# Reading a minibinder interface on membrane-bound lytic murein transglycosylase F

A tyrosine near the target's C-terminus is the landmark of this site, where the first and third helices of the starting minibinder both touch down. The target is membrane-bound lytic murein transglycosylase F from Bacteroidota, possibly just one domain of it. Nothing here is measured in a lab, and all structures and binding effects are computational predictions.

Target sequence: MIYQESRFLPEIKSWAGAQGLMQLMPETAKRFGVHDITSPQENIRGGIQFLKWLDSRLALRIDDPEERLKFILASYNVGLGHVLDAMRLAEKNGKNPKVWEDNVDFYLLNKSKPIYFNDPVVQFGYCRGEEPYLYVTEILDRYEHYKNLME

Starting binder, 66 residues: DEEEEEEEGMERFLRRLRRRGESSEEALESLFSARRRRRAKSRRARRPLQRFQMAVLLFAYLESLR

Each mutant is built on the working design, meaning the best one so far, and compared with it. Target residues are labelled as such, and all others belong to the binder.

## 1. F32I + A55S

The F32I + A55S change is predicted to hurt binding. F32 rests on target I44, while A55 grazes target I139, R142 and Y143. A hydroxyl could be awkward in that largely hydrophobic spot, but the mutant has no reliable pose to check this against, so the starting design stays.

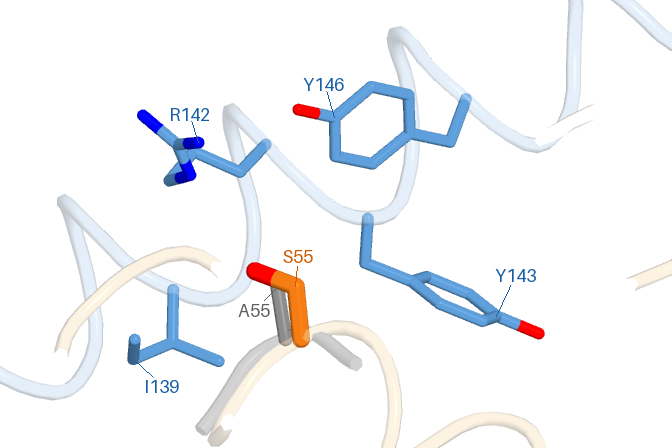
A55S beside target I139, R142, Y143 and Y146, with the old side chain gray, the new one orange and target residues blue. Only one of the repeated predictions is pictured each time, with dashes for its possible hydrogen bonds; the text goes by what most predictions agree on, which may be fewer bonds.

## 2. E6T + L14S + L58I + F59H

The calculations indicate that this set disfavors complex formation. E6 pairs with target R142, L14 covers target M150, L58 meets target L69 and Y143, and F59 lies against target Y143, Y146 and K147. No dependable pose emerges. Removing a charge and making two hydrophobic contacts polar may simply cost too much at once.

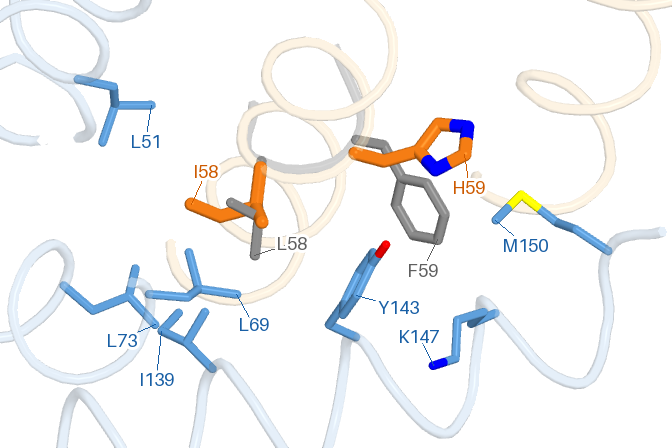
L58I and F59H among target L69, L73, Y143, K147 and M150.

## 3. E25W + R47K + L62I

In terms of predicted binding, this trio is a step backward. E25 and R47 form salt bridges with target R45 and E138, respectively, and L62 leans on target Y143. Tryptophan gives up the charge and the other substitutions alter reach or shape, but with the pose uncertain, none can be singled out.

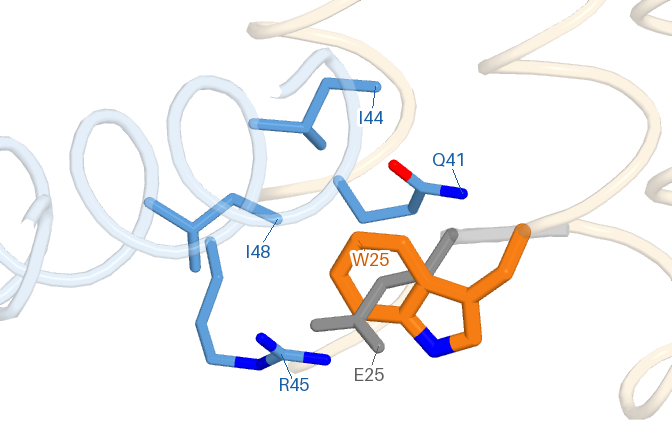
E25W near target Q41, I44, R45 and I48.

## 4. E29A + R36Q + Y61F

When these substitutions are introduced, modelled binding is essentially unchanged, and the starting design is retained. A29 still touches target Q41, and Q36 remains peripheral. F61 loses the tyrosine's hydrogen bond to target D55 but keeps its packing on target L51, K52 and D55, suggesting that the ring matters more than the hydroxyl.

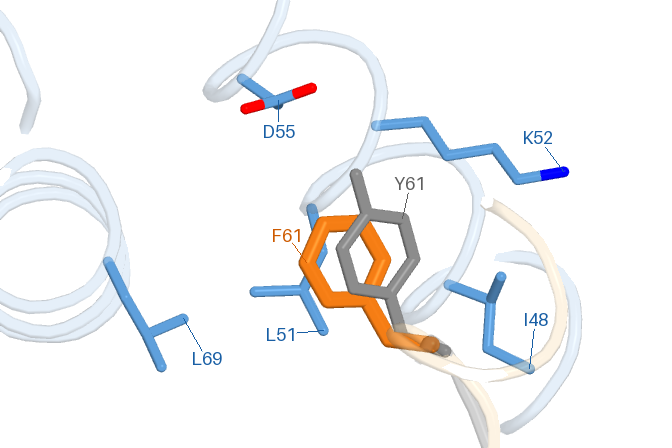
Y61F alongside target L51, K52 and D55.

## 5. R18Q + F59H

The R18Q + F59H change hurts predicted binding. R18 normally lies across target M150, and F59 against target Y143, Y146 and K147. The new pose is unreliable. F59H has now appeared in two weaker mutants, hinting that a smaller, polar ring suits this patch poorly, though it never appears alone.

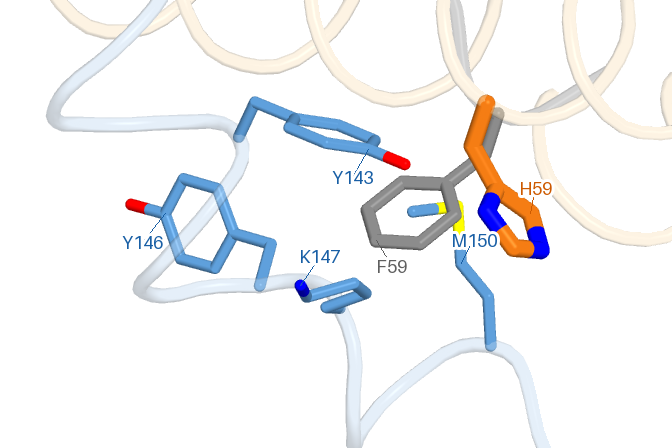
F59H facing target Y143, Y146, K147 and M150.

## 6. M10Y + L14N + R47V + A60F

The calculations have this combination disfavoring the complex, again without a trustworthy pose. M10 and L14 cover target Y146 and M150, R47 pairs with target E138, and A60 just reaches target I48. Added bulk at 10 and 60, polarity at 14 and the lost charge are all possible causes.

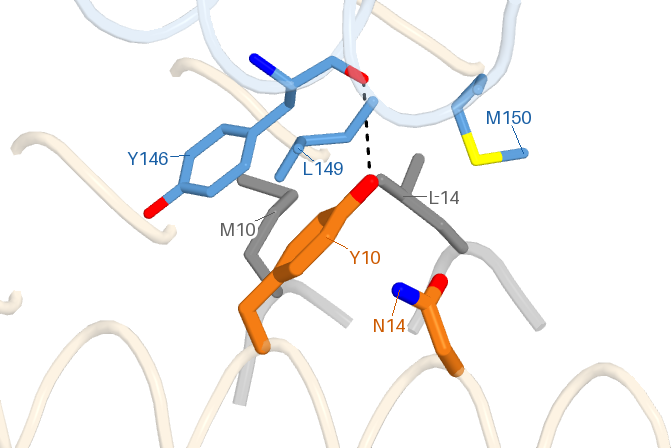
M10Y and L14N next to target Y146, L149 and M150.

## 7. E7F + E25L + L58A + F59Y

For predicted binding, this mutant is a large step backward. E7 touches target Y146, E25 pairs with target R45, and L58 and F59 both contact target Y143. Alanine at 58 could leave a hollow beside target L69, and tyrosine adds a hydroxyl next door. With no convincing pose, that remains an inference.

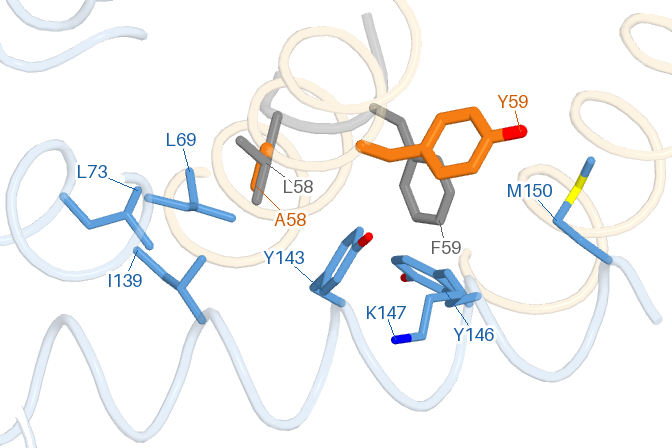
F59Y and L58A near target L69, L73, Y143, Y146 and K147.

## 8. E29A + R36Q + R39P + F52D

With these substitutions, modelled binding improves, and the mutant becomes the working design. F52 only skims target R142 and Y146, whereas D52 makes a salt bridge to the first and a hydrogen bond to the second, taking over both from E6. A29 touches target P40 as well as Q41, while Q36 and the loop residue P39 make no lasting contact.

E29A and R36Q also belong to the neutral mutant 4, so the well-placed carboxylate is the likeliest explanation. A loop effect from proline cannot be excluded.

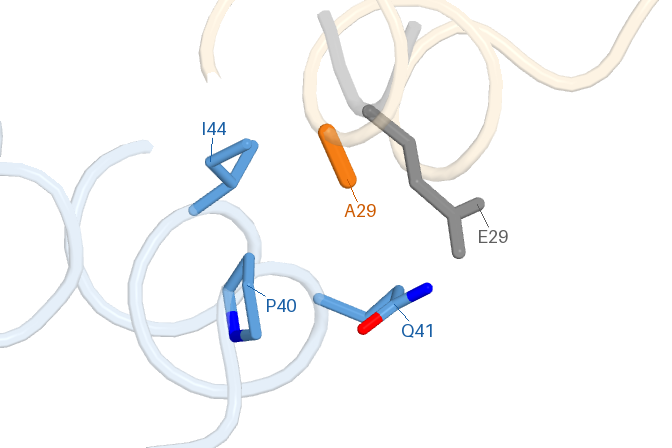
E29A beside target P40, Q41 and I44.

## 9. F32I + A40P + Y61F

This change is predicted to help binding and is carried forward. I32 keeps the phenylalanine's contacts with target L21 and I44 and adds target P40. F61 again retains its packing without the hydrogen bond. The binder's new P40 has no steady contact here but may stiffen the loop, and Q36 now hydrogen-bonds to the backbone of target T38.

F32I also appears in the weaker mutant 1, a reminder that a group's result is no verdict on each member.

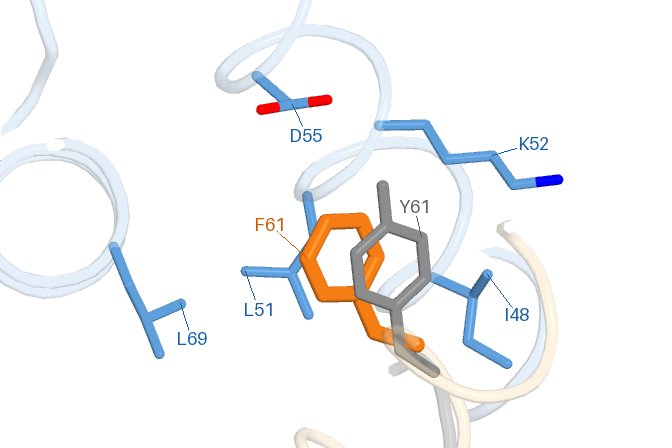
Y61F against target I48, L51, K52 and D55.

## 10. S33R + L57W

The calculations indicate that this pair strongly disfavors complex formation. R33, like the serine, only brushes the target. L57 nestles among target M22, I44, G47, I48 and L51. Tryptophan there reaches target Y76 but loses target L51, and neighboring L58 loses target L69. The indole is probably too large to let helix 3 sit as before.

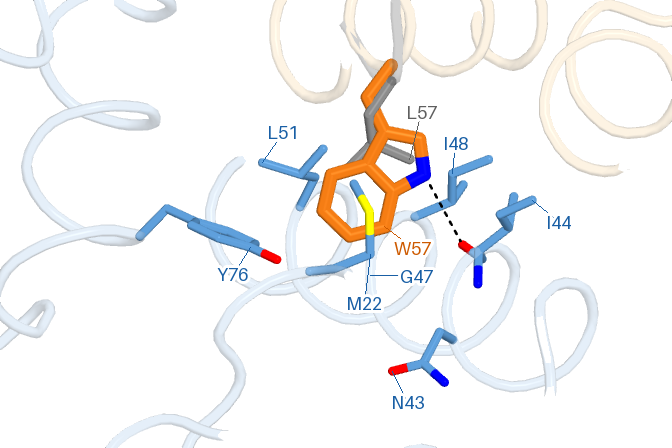
L57W among target M22, I44, G47, I48, L51 and Y76.

## 11. E11D + L14V

In terms of expected binding, this pair is an improvement, and it becomes the working design. D11 keeps the contact with target L149 and adds a hydrogen bond to target H145. V14 covers target Y146 and M150 just as leucine does. R15 gains target L149 and V56 gains target Y146, so the shorter side chains may allow a snugger fit.

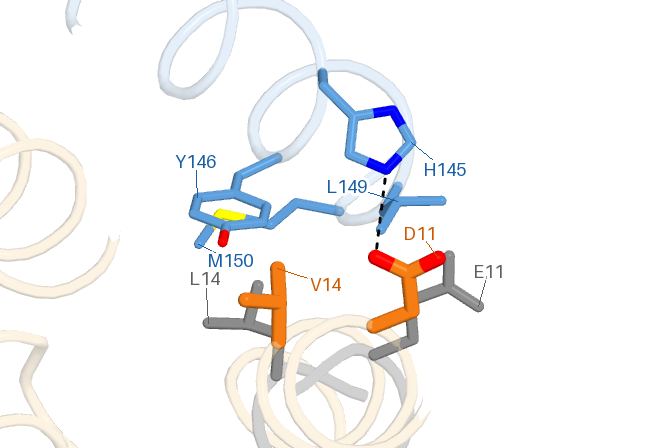
L14V and E11D by target H145, Y146, L149 and M150.

## 12. E7L + L28M + M54L + F59Y

When this set goes into the working design, predicted binding is greatly weakened. Position 7 goes from marginal contact to none, and M28 keeps target I44 but loses target M22. L54 trades target L51 for target Y135, and Y59 loses target Y146. Hydrophobicity is largely preserved, so the trouble seems to be shape at several positions.

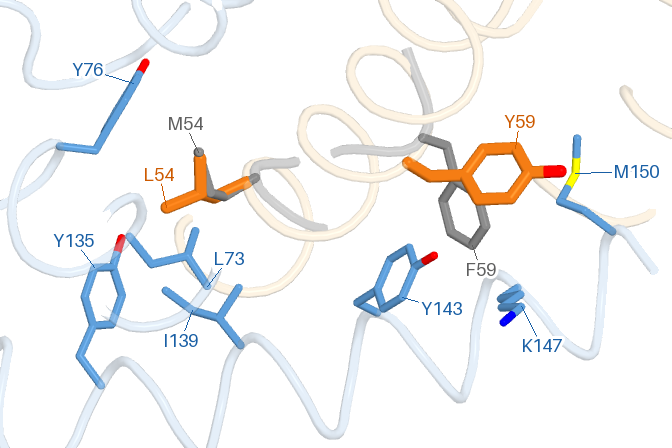
M54L and F59Y with target Y76, Y135, I139, Y143 and K147.

## 13. R18K + S33E

The R18K + S33E change is expected to hurt binding. K18 stays on target M150 and gains hydrogen bonds to the backbone of target M150 and E151, while E33 remains marginal. Elsewhere, R15 loses target L149 and L57 loses target M22. Exposed hydrogen bonds compete with water and may not repay the lost packing.

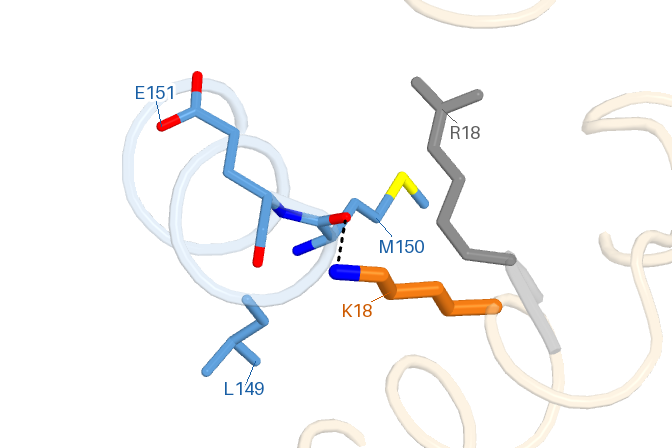
R18K near target L149, M150 and E151.

## 14. R47N + R51H

By calculation, this pair disfavors the complex. Both arginines form salt bridges with target E138. N47 makes no steady contact, and H51 offers a hydrogen bond in place of the charge pair, despite broader packing. D52 also loses its bonds to target R142 and Y146, so the cost plausibly spans this whole polar network.

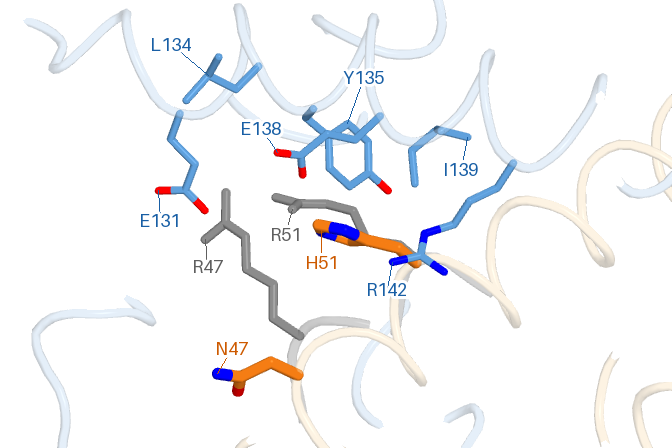
R51H and R47N around target Y135, E138, I139 and R142.

## 15. A29L + L65V

In predicted binding, this is a major step backward. L29 spreads from target Q41 onto target P40 and I44, and V65 still touches target K52. However, the binder's P40 and Q50 both lose target W15. Extra bulk at 29 may shift the binder, though the contacts do not fully explain so large a drop.

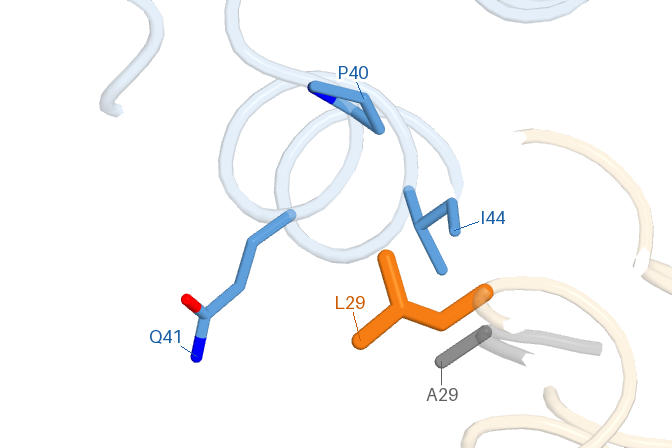
A29L facing target P40, Q41 and I44.

## 16. E25D + L28R + S33G + R46N

Introducing these substitutions sharply weakens modelled binding and leaves no credible pose. In the working design, E25 and L28 both rest on target I44, S33 grazes target P40, and R46 lies on target W15. Plausible costs include a charge in a hydrophobic contact, a helix-loosening glycine and less coverage of the tryptophan.

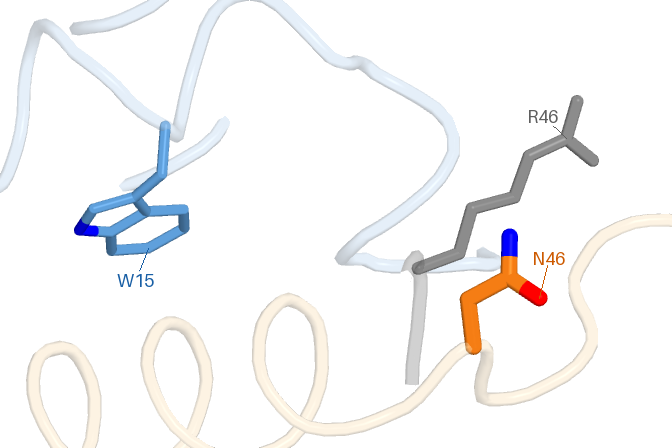
R46N beside target W15.

## 17. R46A + Q53L + F59P

This change is predicted to hurt binding badly. A46 no longer reaches target W15. L53 swaps a hydrogen bond to the backbone of target L21 for packing on target L21 and M22. P59 keeps only target Y143, losing target Y146, K147 and M150. Proline also disrupts helices, making it the leading suspect.

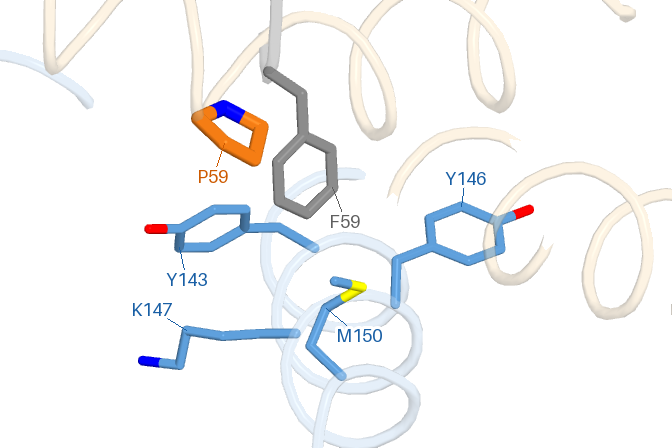
F59P opposite target Y143, Y146, K147 and M150.

## 18. E3R + E7I + Q53M

The calculations find this set neutral toward complex formation, so it is not kept. R3 brings a like charge near target R142, which I7, like the glutamate, hardly touches. M53 replaces the backbone hydrogen bond to target L21 with packing, and R47 loses its salt bridge. Neither bond appears essential, although new packing may offset the losses.

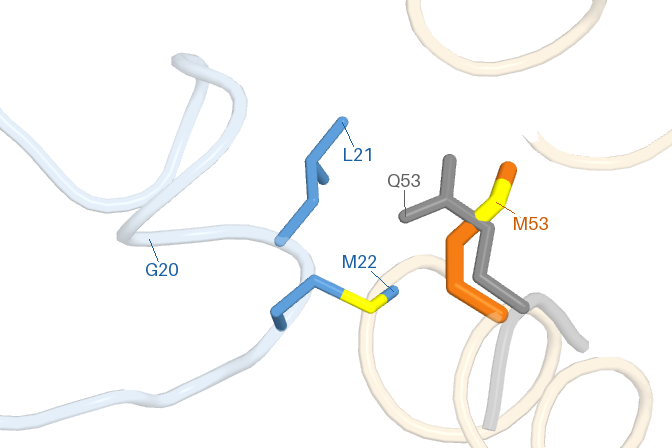
Q53M next to target G20, L21 and M22.

## The resulting design

The best design is mutant 11, which carries E11D + L14V + E29A + F32I + R36Q + R39P + A40P + F52D + Y61F. Its predicted binding is far better than the start's, and its interface is modelled with confidence.

Final sequence: DEEEEEEEGMDRFVRRLRRRGESSEEALASLISARQRRPPKSRRARRPLQRDQMAVLLFAFLESLR

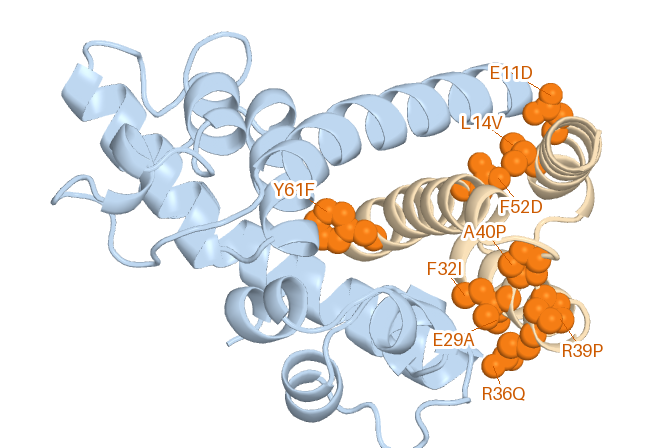
The final complex, with the target pale blue, the binder pale orange and side chains that differ from the start as orange spheres.

## What this target wants from a binder

Every mutant combines substitutions, so these preferences are inferences. The predictions favor a hydrophobic face on helix 3. That means M54 against target L51, Y76 and I139, leucine at 57 by target I44 and I48, leucine at 58 by target L69 and L73, and phenylalanine at 59 over target Y143 through M150. Position 61 does well with a plain aromatic ring.

Around that core, the predictions favor aspartate at 52 for target R142 and Y146, arginine at 51 for target E138, and aspartate at 11 for target H145. Compact nonpolar residues suit 14, 29 and 32, as does leucine at 28, and a long arginine at 46 covers target W15.

The predictions argue against extra bulk at 29 or 57, trimming 58, polar residues at 14 or 28, and histidine, tyrosine or proline at 59. New contacts at the rim seem a poor trade when they disturb the packing already in place.